Researcher: The target is an ester cyclase from Halobacteria, possibly a single domain of it: MATEFEVTNKEVTQRIWDLIEDNDLDGLDEVLAEDVALRLPGQPEIRGIDGYKEYIRTYREAFPDTEIEVHDMFSDDDVVVTHFTWRATHEGEIEGIEATGNVVESPGMTLNRFENGKAVEDFNYWDNLDFFQQLGVMEPPTD

The starting binder is a nanobody: EVQLVESGGGVVQPGGSLRLSCVASRIDYILKVVAWYRQTPGNQRDWLATILLSGIQFYADSVKGRFTVSRDNAKNTVYLQMNSLRPEDTALYYCRDLLEDYWGQGTLVTVSS

This is the structural model for those sequences.
Amino acid sequence: MATEFEVTNKEVTQRIWDLIEDNDLDGLDEVLAEDVALRLPGQPEIRGIDGYKEYIRTYREAFPDTEIEVHDMFSDDDVVVTHFTWRATHEGEIEGIEATGNVVESPGMTLNRFENGKAVEDFNYWDNLDFFQQLGVMEPPTD
Amino acid sequence: EVQLVESGGGVVQPGGSLRLSCVASRIDYILKVVAWYRQTPGNQRDWLATILLSGIQFYADSVKGRFTVSRDNAKNTVYLQMNSLRPEDTALYYCRDLLEDYWGQGTLVTVSS
Repeated sequence: MATEFEVTNKEVTQRIWDLIEDNDLDGLDEVLAEDVALRLPGQPEIRGIDGYKEYIRTYREAFPDTEIEVHDMFSDDDVVVTHFTWRATHEGEIEGIEATGNVVESPGMTLNRFENGKAVEDFNYWDNLDFFQQLGVMEPPTD
Repeated sequence: EVQLVESGGGVVQPGGSLRLSCVASRIDYILKVVAWYRQTPGNQRDWLATILLSGIQFYADSVKGRFTVSRDNAKNTVYLQMNSLRPEDTALYYCRDLLEDYWGQGTLVTVSS
């Protein structure tokens, strides 16, 4: 039986967050499966690593000073759950909305599922209405 | 100048369905952040739903579960699917571009037996 160092799913998860925060999309090849599923609140699933990278690229271009604070990370079997806060300044076009200069701060939760040391699923939960209201482009709903 | 144009209104029985459409008056104007409103006589316009360019959707509590906003970017068109219609849904329905604040003239929906 050969002994080898194994990178834990929690360590891979932290690497994914670091790559996103560093805007190092090529590095994602080492940590995401080719067919990774990116699930986002209120929109269709994005399938595949190229789509995942395009999503990240689009947001990092609009929010070049992105900071991701990981508060908690829990692992069980092939799943890692992360509780985080995403903070950035709106400095580029997103959703067709030109830069507003507003600072946004959005808490969220992500579930990553792993196979063979790579994430095959990235399932996200956050409050889209709060996020886009902080951008200043959504009026609060009136009853 | 850009105006929005609603269509698909009409008369329908309670429990029925209608699909409204929203387009821009100019072919070269791309719809991005679009909201639906309705208005009854003597009242303010009520917000119903908003859809973002990527398809992210928001709904007022009063229509959640019955109305669905959607878009077809190839046709540059936004839709409002209205199901399980009630007499209280009778109103003039408007779409609005939230970025440039363009409105349509409205399309009338009447729910009556």

Numbering runs sequentially along each chain, without an antibody scheme. How does the nanobody sit?

Modeller: Its CDR2 lies against the target's helical residues Asn128, Leu129 and Phe132, reaches Met138, and hydrogen bonds to Glu95 in a loop. CDR1 meets that loop too. Salt bridges join binder Lys32 to target Glu93 and binder Arg96 to target Glu139. All structures and outcomes here come from comparing computed models, not from measurements.

Researcher: With that design as the reference, what does Ile56Met/Leu98Ile do?

Modeller: Binder Ile56 rests against target Gln43, Asn128 and Phe132, while Leu98 grazes target Val137 and Met138. Predicted affinity is essentially unchanged, so the reference stays. Met56 keeps the same partners and Ile98 remains marginal, suggesting that these similar hydrophobic side chains do similar jobs.

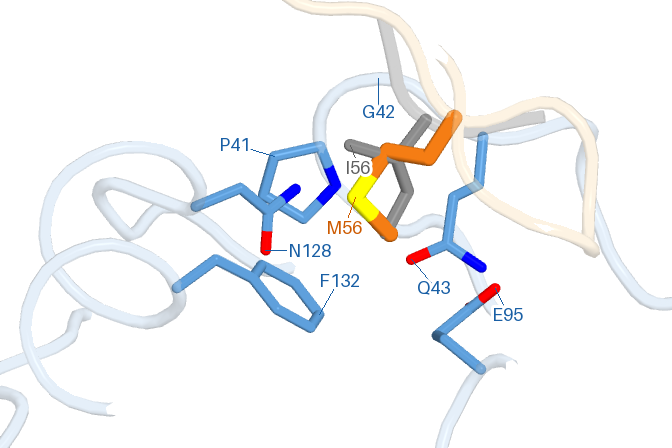
Ile56Met near target Gln43, Asn128 and Phe132, with the old side chain gray, the new one orange and target residues blue. Each close-up shows one of several predicted models, with close polar atoms joined by dashes; the discussion ignores those that don't recur across predictions.

Researcher: What about Leu53Arg/Phe58Val?

Modeller: Binder Leu53 lies against target Glu95 and bonds to it through the backbone, while Phe58 covers target Asn128, Leu129, Phe132 and Met138. The variant ranks far worse and cannot be placed reliably. Valine may be too short for that patch, but either substitution could be responsible.

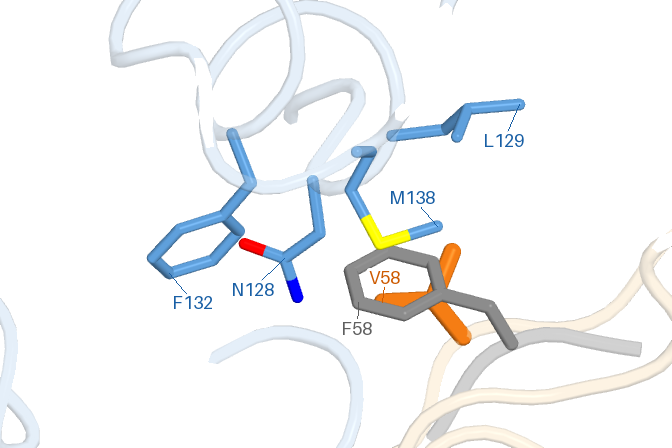
Phe58Val beside target Asn128, Leu129, Phe132 and Met138.

Researcher: And Thr50Ser/Gly55Thr, also in CDR2?

Modeller: Binder Thr50 contacts target Met138, and Gly55 just reaches target Gly42. Predicted affinity decreases. Ser50 still meets Met138 and Thr55 only brushes target Gly42 and Pro44, but the binder's framework Trp47 loses target Pro141. Losing a methyl group or glycine's flexibility may alter the seating.

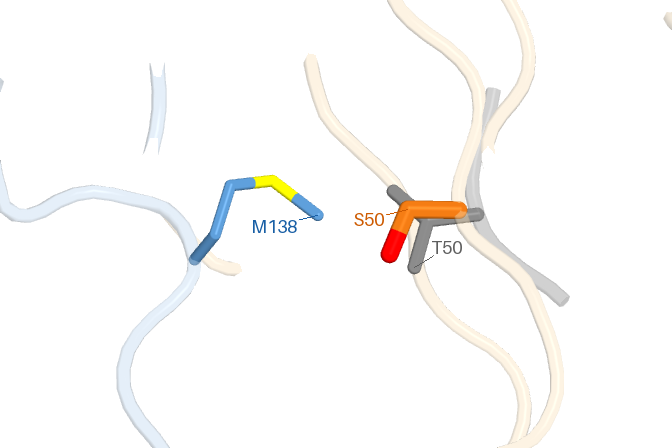
Thr50Ser next to target Met138.

Researcher: How does Leu52Asp/Ile56Tyr fare?

Modeller: Binder Leu52 touches target Glu95 and Phe132, sharing that ring with binder Ile56. This pair ranks far worse, with no dependable pose. Aspartate would put negative charge beside an acid and a nonpolar ring, and tyrosine could crowd its site, so both are plausible causes.

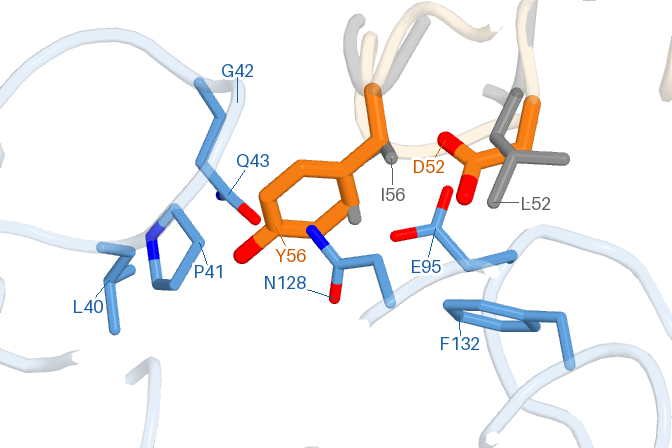
Leu52Asp/Ile56Tyr laid onto the reference pose, near target Gln43, Glu95, Asn128 and Phe132.

Researcher: What happens with Leu53Lys alone?

Modeller: It replaces the leucine lying along target Glu95. Predicted affinity decreases sharply, and the binder's placement becomes uncertain. Lysine near glutamate sounds favorable, so the contacts don't explain why it is so costly in this version of CDR2.

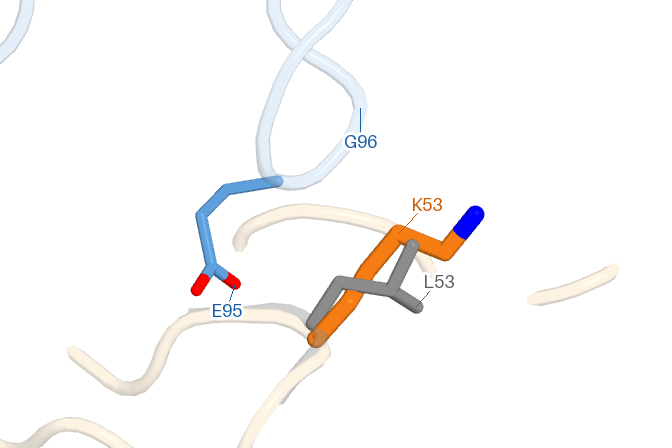
Leu53Lys beside target Glu95 and Gly96.

Researcher: And Phe58Leu alone?

Modeller: The binder's ring spans target Asn128, Leu129, Phe132 and Met138. With leucine, predicted affinity increases, and this variant becomes the reference. Leu58 keeps those partners except Phe132. Binder Trp47 gains target Leu129, although binder Lys32 loses its salt bridge. A smaller hydrophobic side chain may let the framework settle closer to the helix.

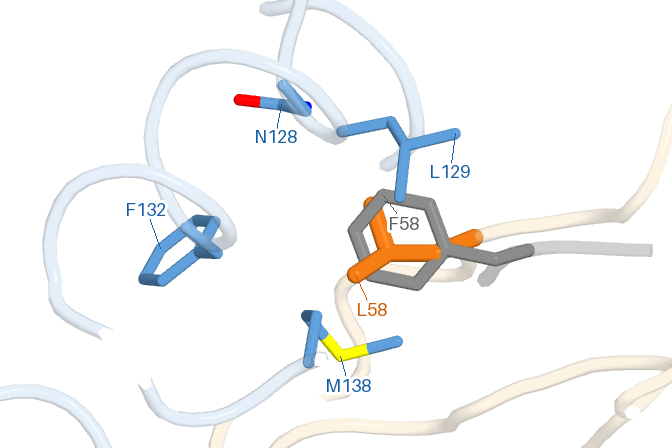
Phe58Leu among target Asn128, Leu129, Phe132 and Met138.

Researcher: From there, what does Ser54Glu/Leu58Asn do?

Modeller: Binder Ser54 hydrogen bonds to target Glu95 through both backbone and side chain, and Leu58 sits on the helix and target Met138. The variant ranks far worse, and no reliable arrangement emerges. Glutamate probably trades a hydrogen bond for repulsion, while asparagine brings a polar amide to a largely nonpolar patch. Their effects cannot be separated.

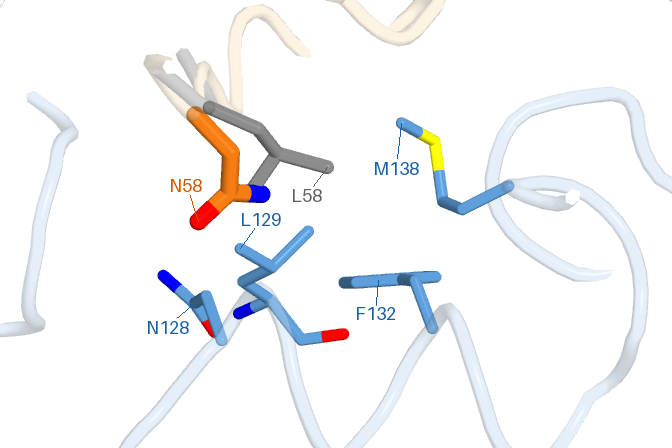
Leu58Asn laid onto the reference pose, with target Asn128, Leu129, Phe132 and Met138.

Researcher: What about Leu58Pro?

Modeller: That leucine contacts target Asn128, Leu129 and Met138. There is a large decrease in predicted affinity, with no trustworthy pose. Proline lacks both leucine's reach and a backbone amide hydrogen, so it may uncover the patch and distort the binder's strand.

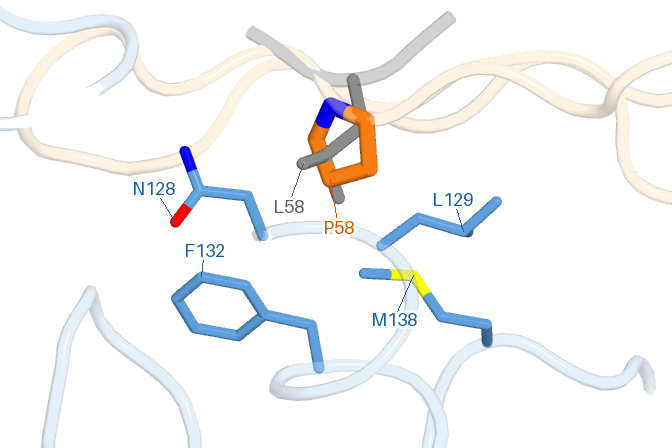
Leu58Pro near target Asn128, Leu129, Phe132 and Met138.

Researcher: How does Ile56Ser compare?

Modeller: The isoleucine fits against target Gln43, Asn128 and Phe132. Serine ranks worse. It only skims nearby residues and no longer reaches Phe132. Binder Val33 and Leu53 gain contact with target Gly96, and binder Tyr37 bonds to the backbone of target Met138, but these apparently cannot replace the lost nonpolar packing.

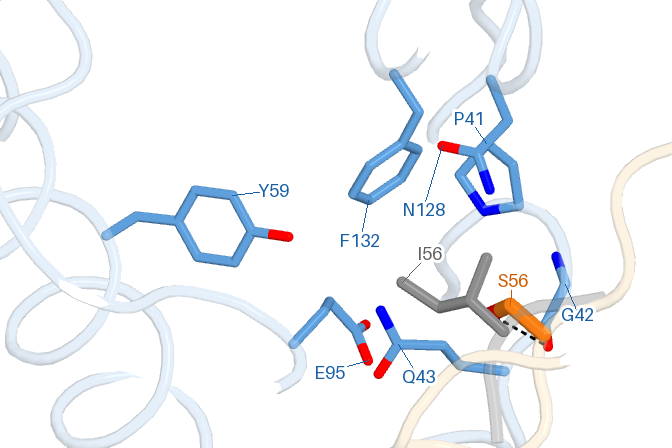
Ile56Ser with target residues including Gln43, Glu95, Asn128 and Phe132.

Researcher: And Leu52Glu/Ile56Pro?

Modeller: Both original residues touch target Phe132, with Leu52 also against target Glu95. Predicted affinity decreases greatly. The binder adopts a different pose, in which Glu52 meets target Met138 and bonds to the backbone of target Glu139, a residue Pro56 also touches. Charge repulsion, a constrained backbone or both may disfavor the original seating.

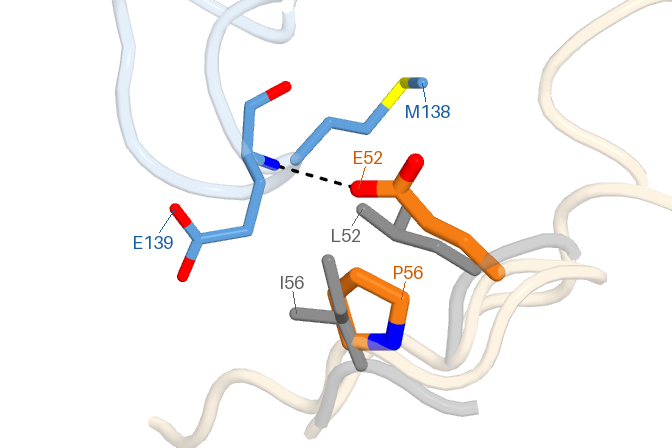
Leu52Glu/Ile56Pro near target Met138 and Glu139, with the old binder laid onto the new pose.

Researcher: What does Leu52Lys/Ile56Phe do at the same positions?

Modeller: Again the aliphatic pair on target Phe132 is replaced. This variant ranks far worse and has no convincing placement. Burying lysine's charge could be costly, and a rigid ring may not fit where isoleucine does, though neither is isolated here.

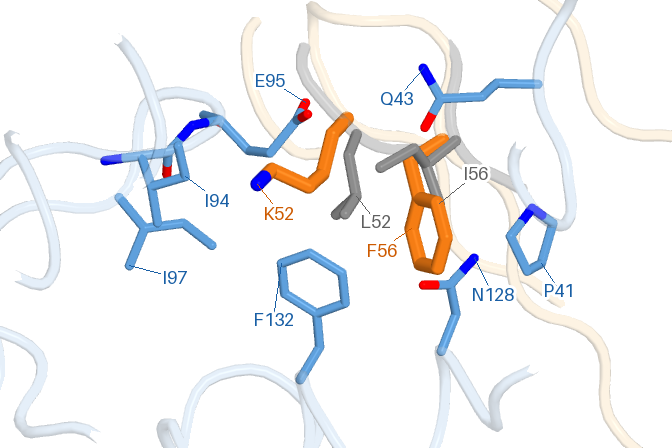
Leu52Lys/Ile56Phe laid onto the reference pose, near target Gln43, Glu95, Ile97 and Phe132.

Researcher: How about Leu53Gln/Arg96Ile?

Modeller: Binder Leu53 contacts target Glu95, while Arg96, in CDR3, only brushes target Pro140 and Pro141 in this reference. The ranking is about level, so neither substitution is kept. Gln53 makes a backbone-to-backbone bond with target Glu95 and also bonds to the backbone of target Gly96, while Ile96 rests on Pro141. The pose shifts, restoring binder Lys32's salt bridge but taking binder Thr50 and Leu58 off target Met138. Gains and losses seem to cancel.

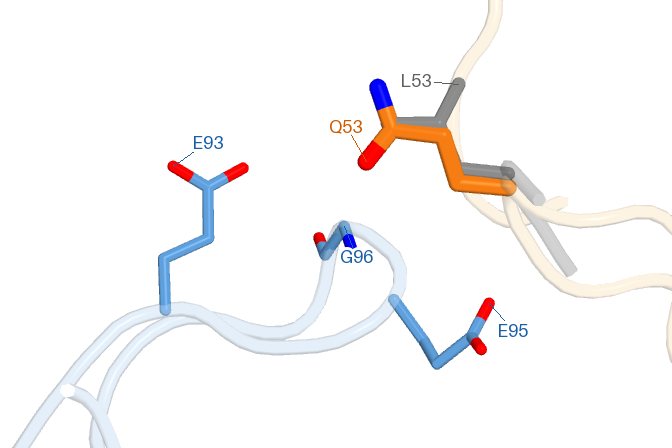
Leu53Gln beside target Glu93, Glu95 and Gly96.

Researcher: What happens with Leu52Gly/Leu99Gln?

Modeller: Binder Leu52 lies against target Glu95 and Phe132, and Leu99, in CDR3, currently contacts target Val137. The variant ranks better and becomes the reference. Gly52 makes little contact, but binder Val33 and Thr50 now reach Phe132, and binder Leu53 adds a backbone-to-backbone bond with Glu95. Gln99 lies along target Glu98 and hydrogen bonds to its backbone, while binder Leu58 loses target Met138. Removing bulk may let neighbors close in, and the amide supplies a bond leucine's side chain cannot. Either could drive the gain.

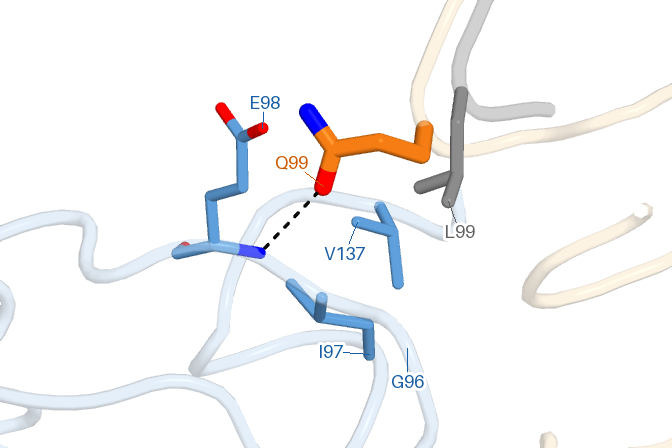
Leu99Gln with target Gly96, Ile97, Glu98 and Val137.

Researcher: And Leu53Lys/Leu58Ile on that background?

Modeller: Binder Leu53 now touches target Glu95 and Gly96, and Leu58 touches target Asn128, Leu129 and Phe132. Predicted affinity increases, and both substitutions carry into the new reference. The partners and the backbone bonds to Glu95 are unchanged, so the contacts don't explain the gain. Lysine was very costly earlier, which shows that context matters. Perhaps neighboring Gly52 makes room for it, or isoleucine's branching suits the helix.

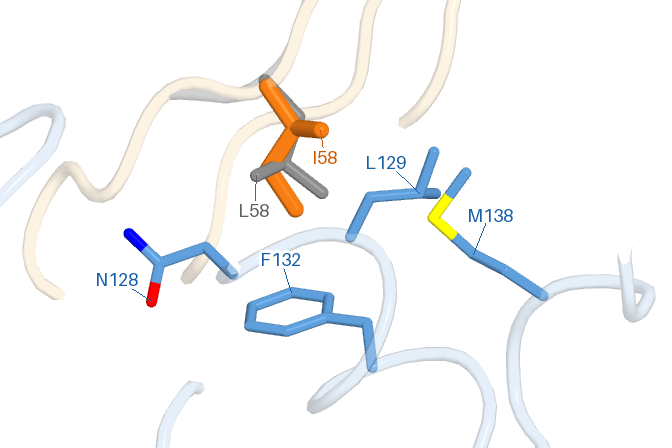
Leu58Ile against target Asn128, Leu129, Phe132 and Met138.

Researcher: What does Ile56Gln do?

Modeller: Here binder Ile56 contacts target Gln43, Glu95, Asn128 and Phe132. Glutamine ranks worse. The binder is modelled in another pose, with Gln56 against target Phe74 and bonded to the backbone of target Ser75. As with serine, a polar side chain seems a poor substitute at the original site.

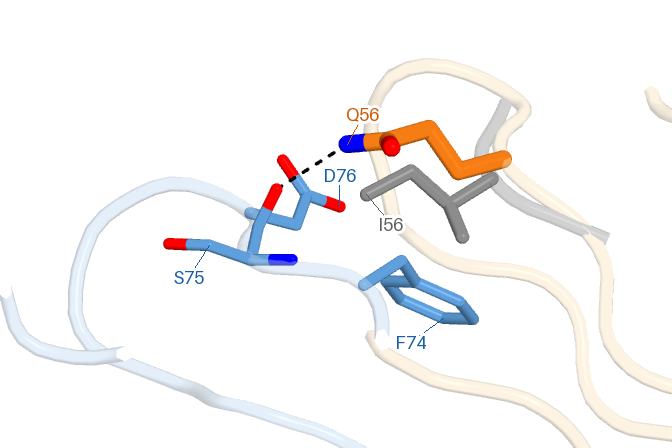
Ile56Gln near target Phe74, Ser75 and Asp76, with the old binder laid onto the new pose.

Researcher: What about Lys32Tyr/Val33Arg in CDR1?

Modeller: Binder Lys32 rests on target Gly96, and Val33 sits against target Ile97 and Phe132. Predicted affinity decreases steeply, leaving the pose unresolved. A long, charged arginine probably fits badly between those hydrophobic residues, although tyrosine may contribute.

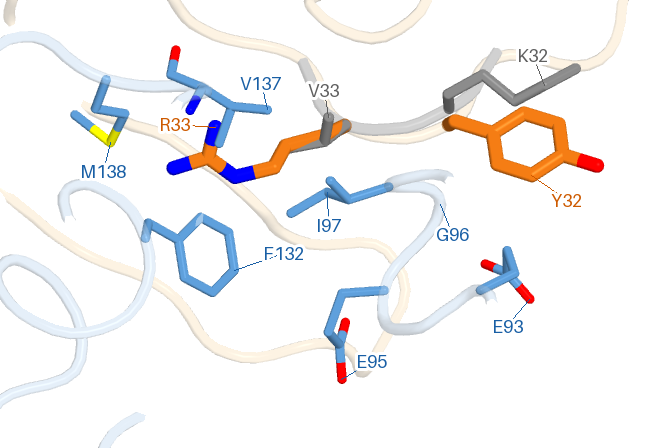
Lys32Tyr/Val33Arg laid onto the reference pose, near target Glu93, Gly96, Ile97 and Phe132.

Researcher: And Val33Tyr/Thr50Leu?

Modeller: Both original residues meet target Phe132, with Val33 also on target Ile97 and Thr50 on target Met138. The variant ranks far worse. In a shifted pose, Tyr33 merely grazes target Glu95 and Leu50 retains only Met138. Binder Lys32 and Lys53 leave target Gly96, and Lys53 loses its backbone-to-backbone bond with Glu95. The extra bulk likely pushes the binder away from that loop.

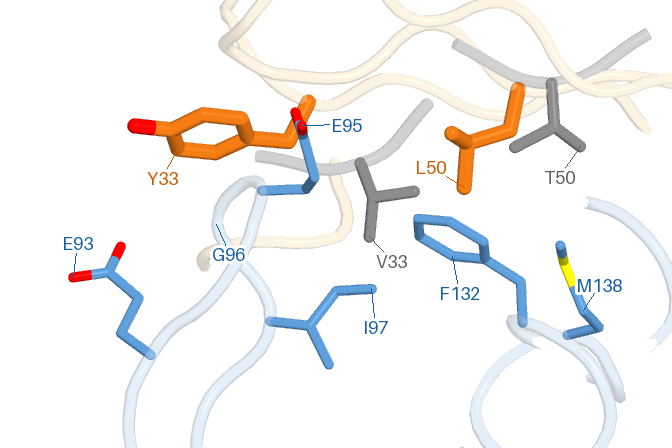
Val33Tyr/Thr50Leu with target Glu95, Gly96, Ile97, Phe132 and Met138.

Researcher: Which design is best overall?

Modeller: The one carrying Leu52Gly/Leu53Lys/Phe58Ile/Leu99Gln relative to the start: EVQLVESGGGVVQPGGSLRLSCVASRIDYILKVVAWYRQTPGNQRDWLATIGKSGIQIYADSVKGRFTVSRDNAKNTVYLQMNSLRPEDTALYYCRDLQEDYWGQGTLVTVSS

It ranks far better than the starting design, and its interface is predicted with confidence. That interface includes a backbone bond between binder Gln57 and target Gly42, and a possible liability where binder Glu100 sits near the like charge of target Glu98.

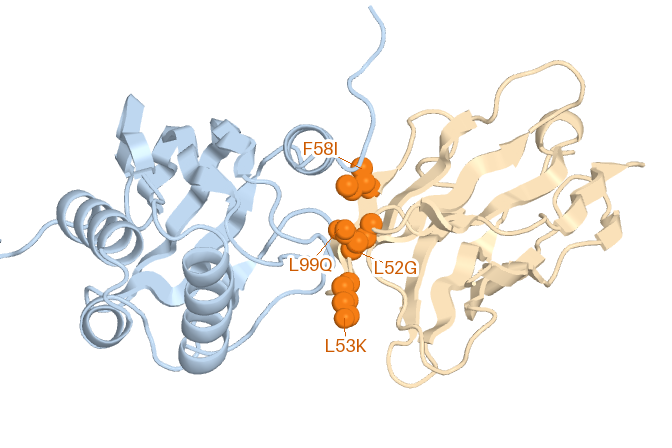
The final complex, with the target pale blue, the binder pale orange and side chains that differ from the start as orange spheres.

Researcher: So what does this target want from a binder?

Modeller: The predictions favor compact, mostly nonpolar side chains around target Phe132. That means isoleucine or methionine at binder position 56, leucine or isoleucine at 58, and small residues like Val33 and Thr50, with framework Trp47 covering target Leu129 and Met138. They also favor hydrogen bonds to target Glu95 from binder Ser54 and the backbone at 53, where the side chain tolerated depends on context. Binder Gly52 and Gln99 are favored as a pair, the glutamine reaching the target loop's backbone.

They disfavor serine or glutamine at 56 and proline at 58. Charge at 52, an acid at 54 and bulk at 33 and 50 also look worth avoiding, though that evidence comes only from paired substitutions.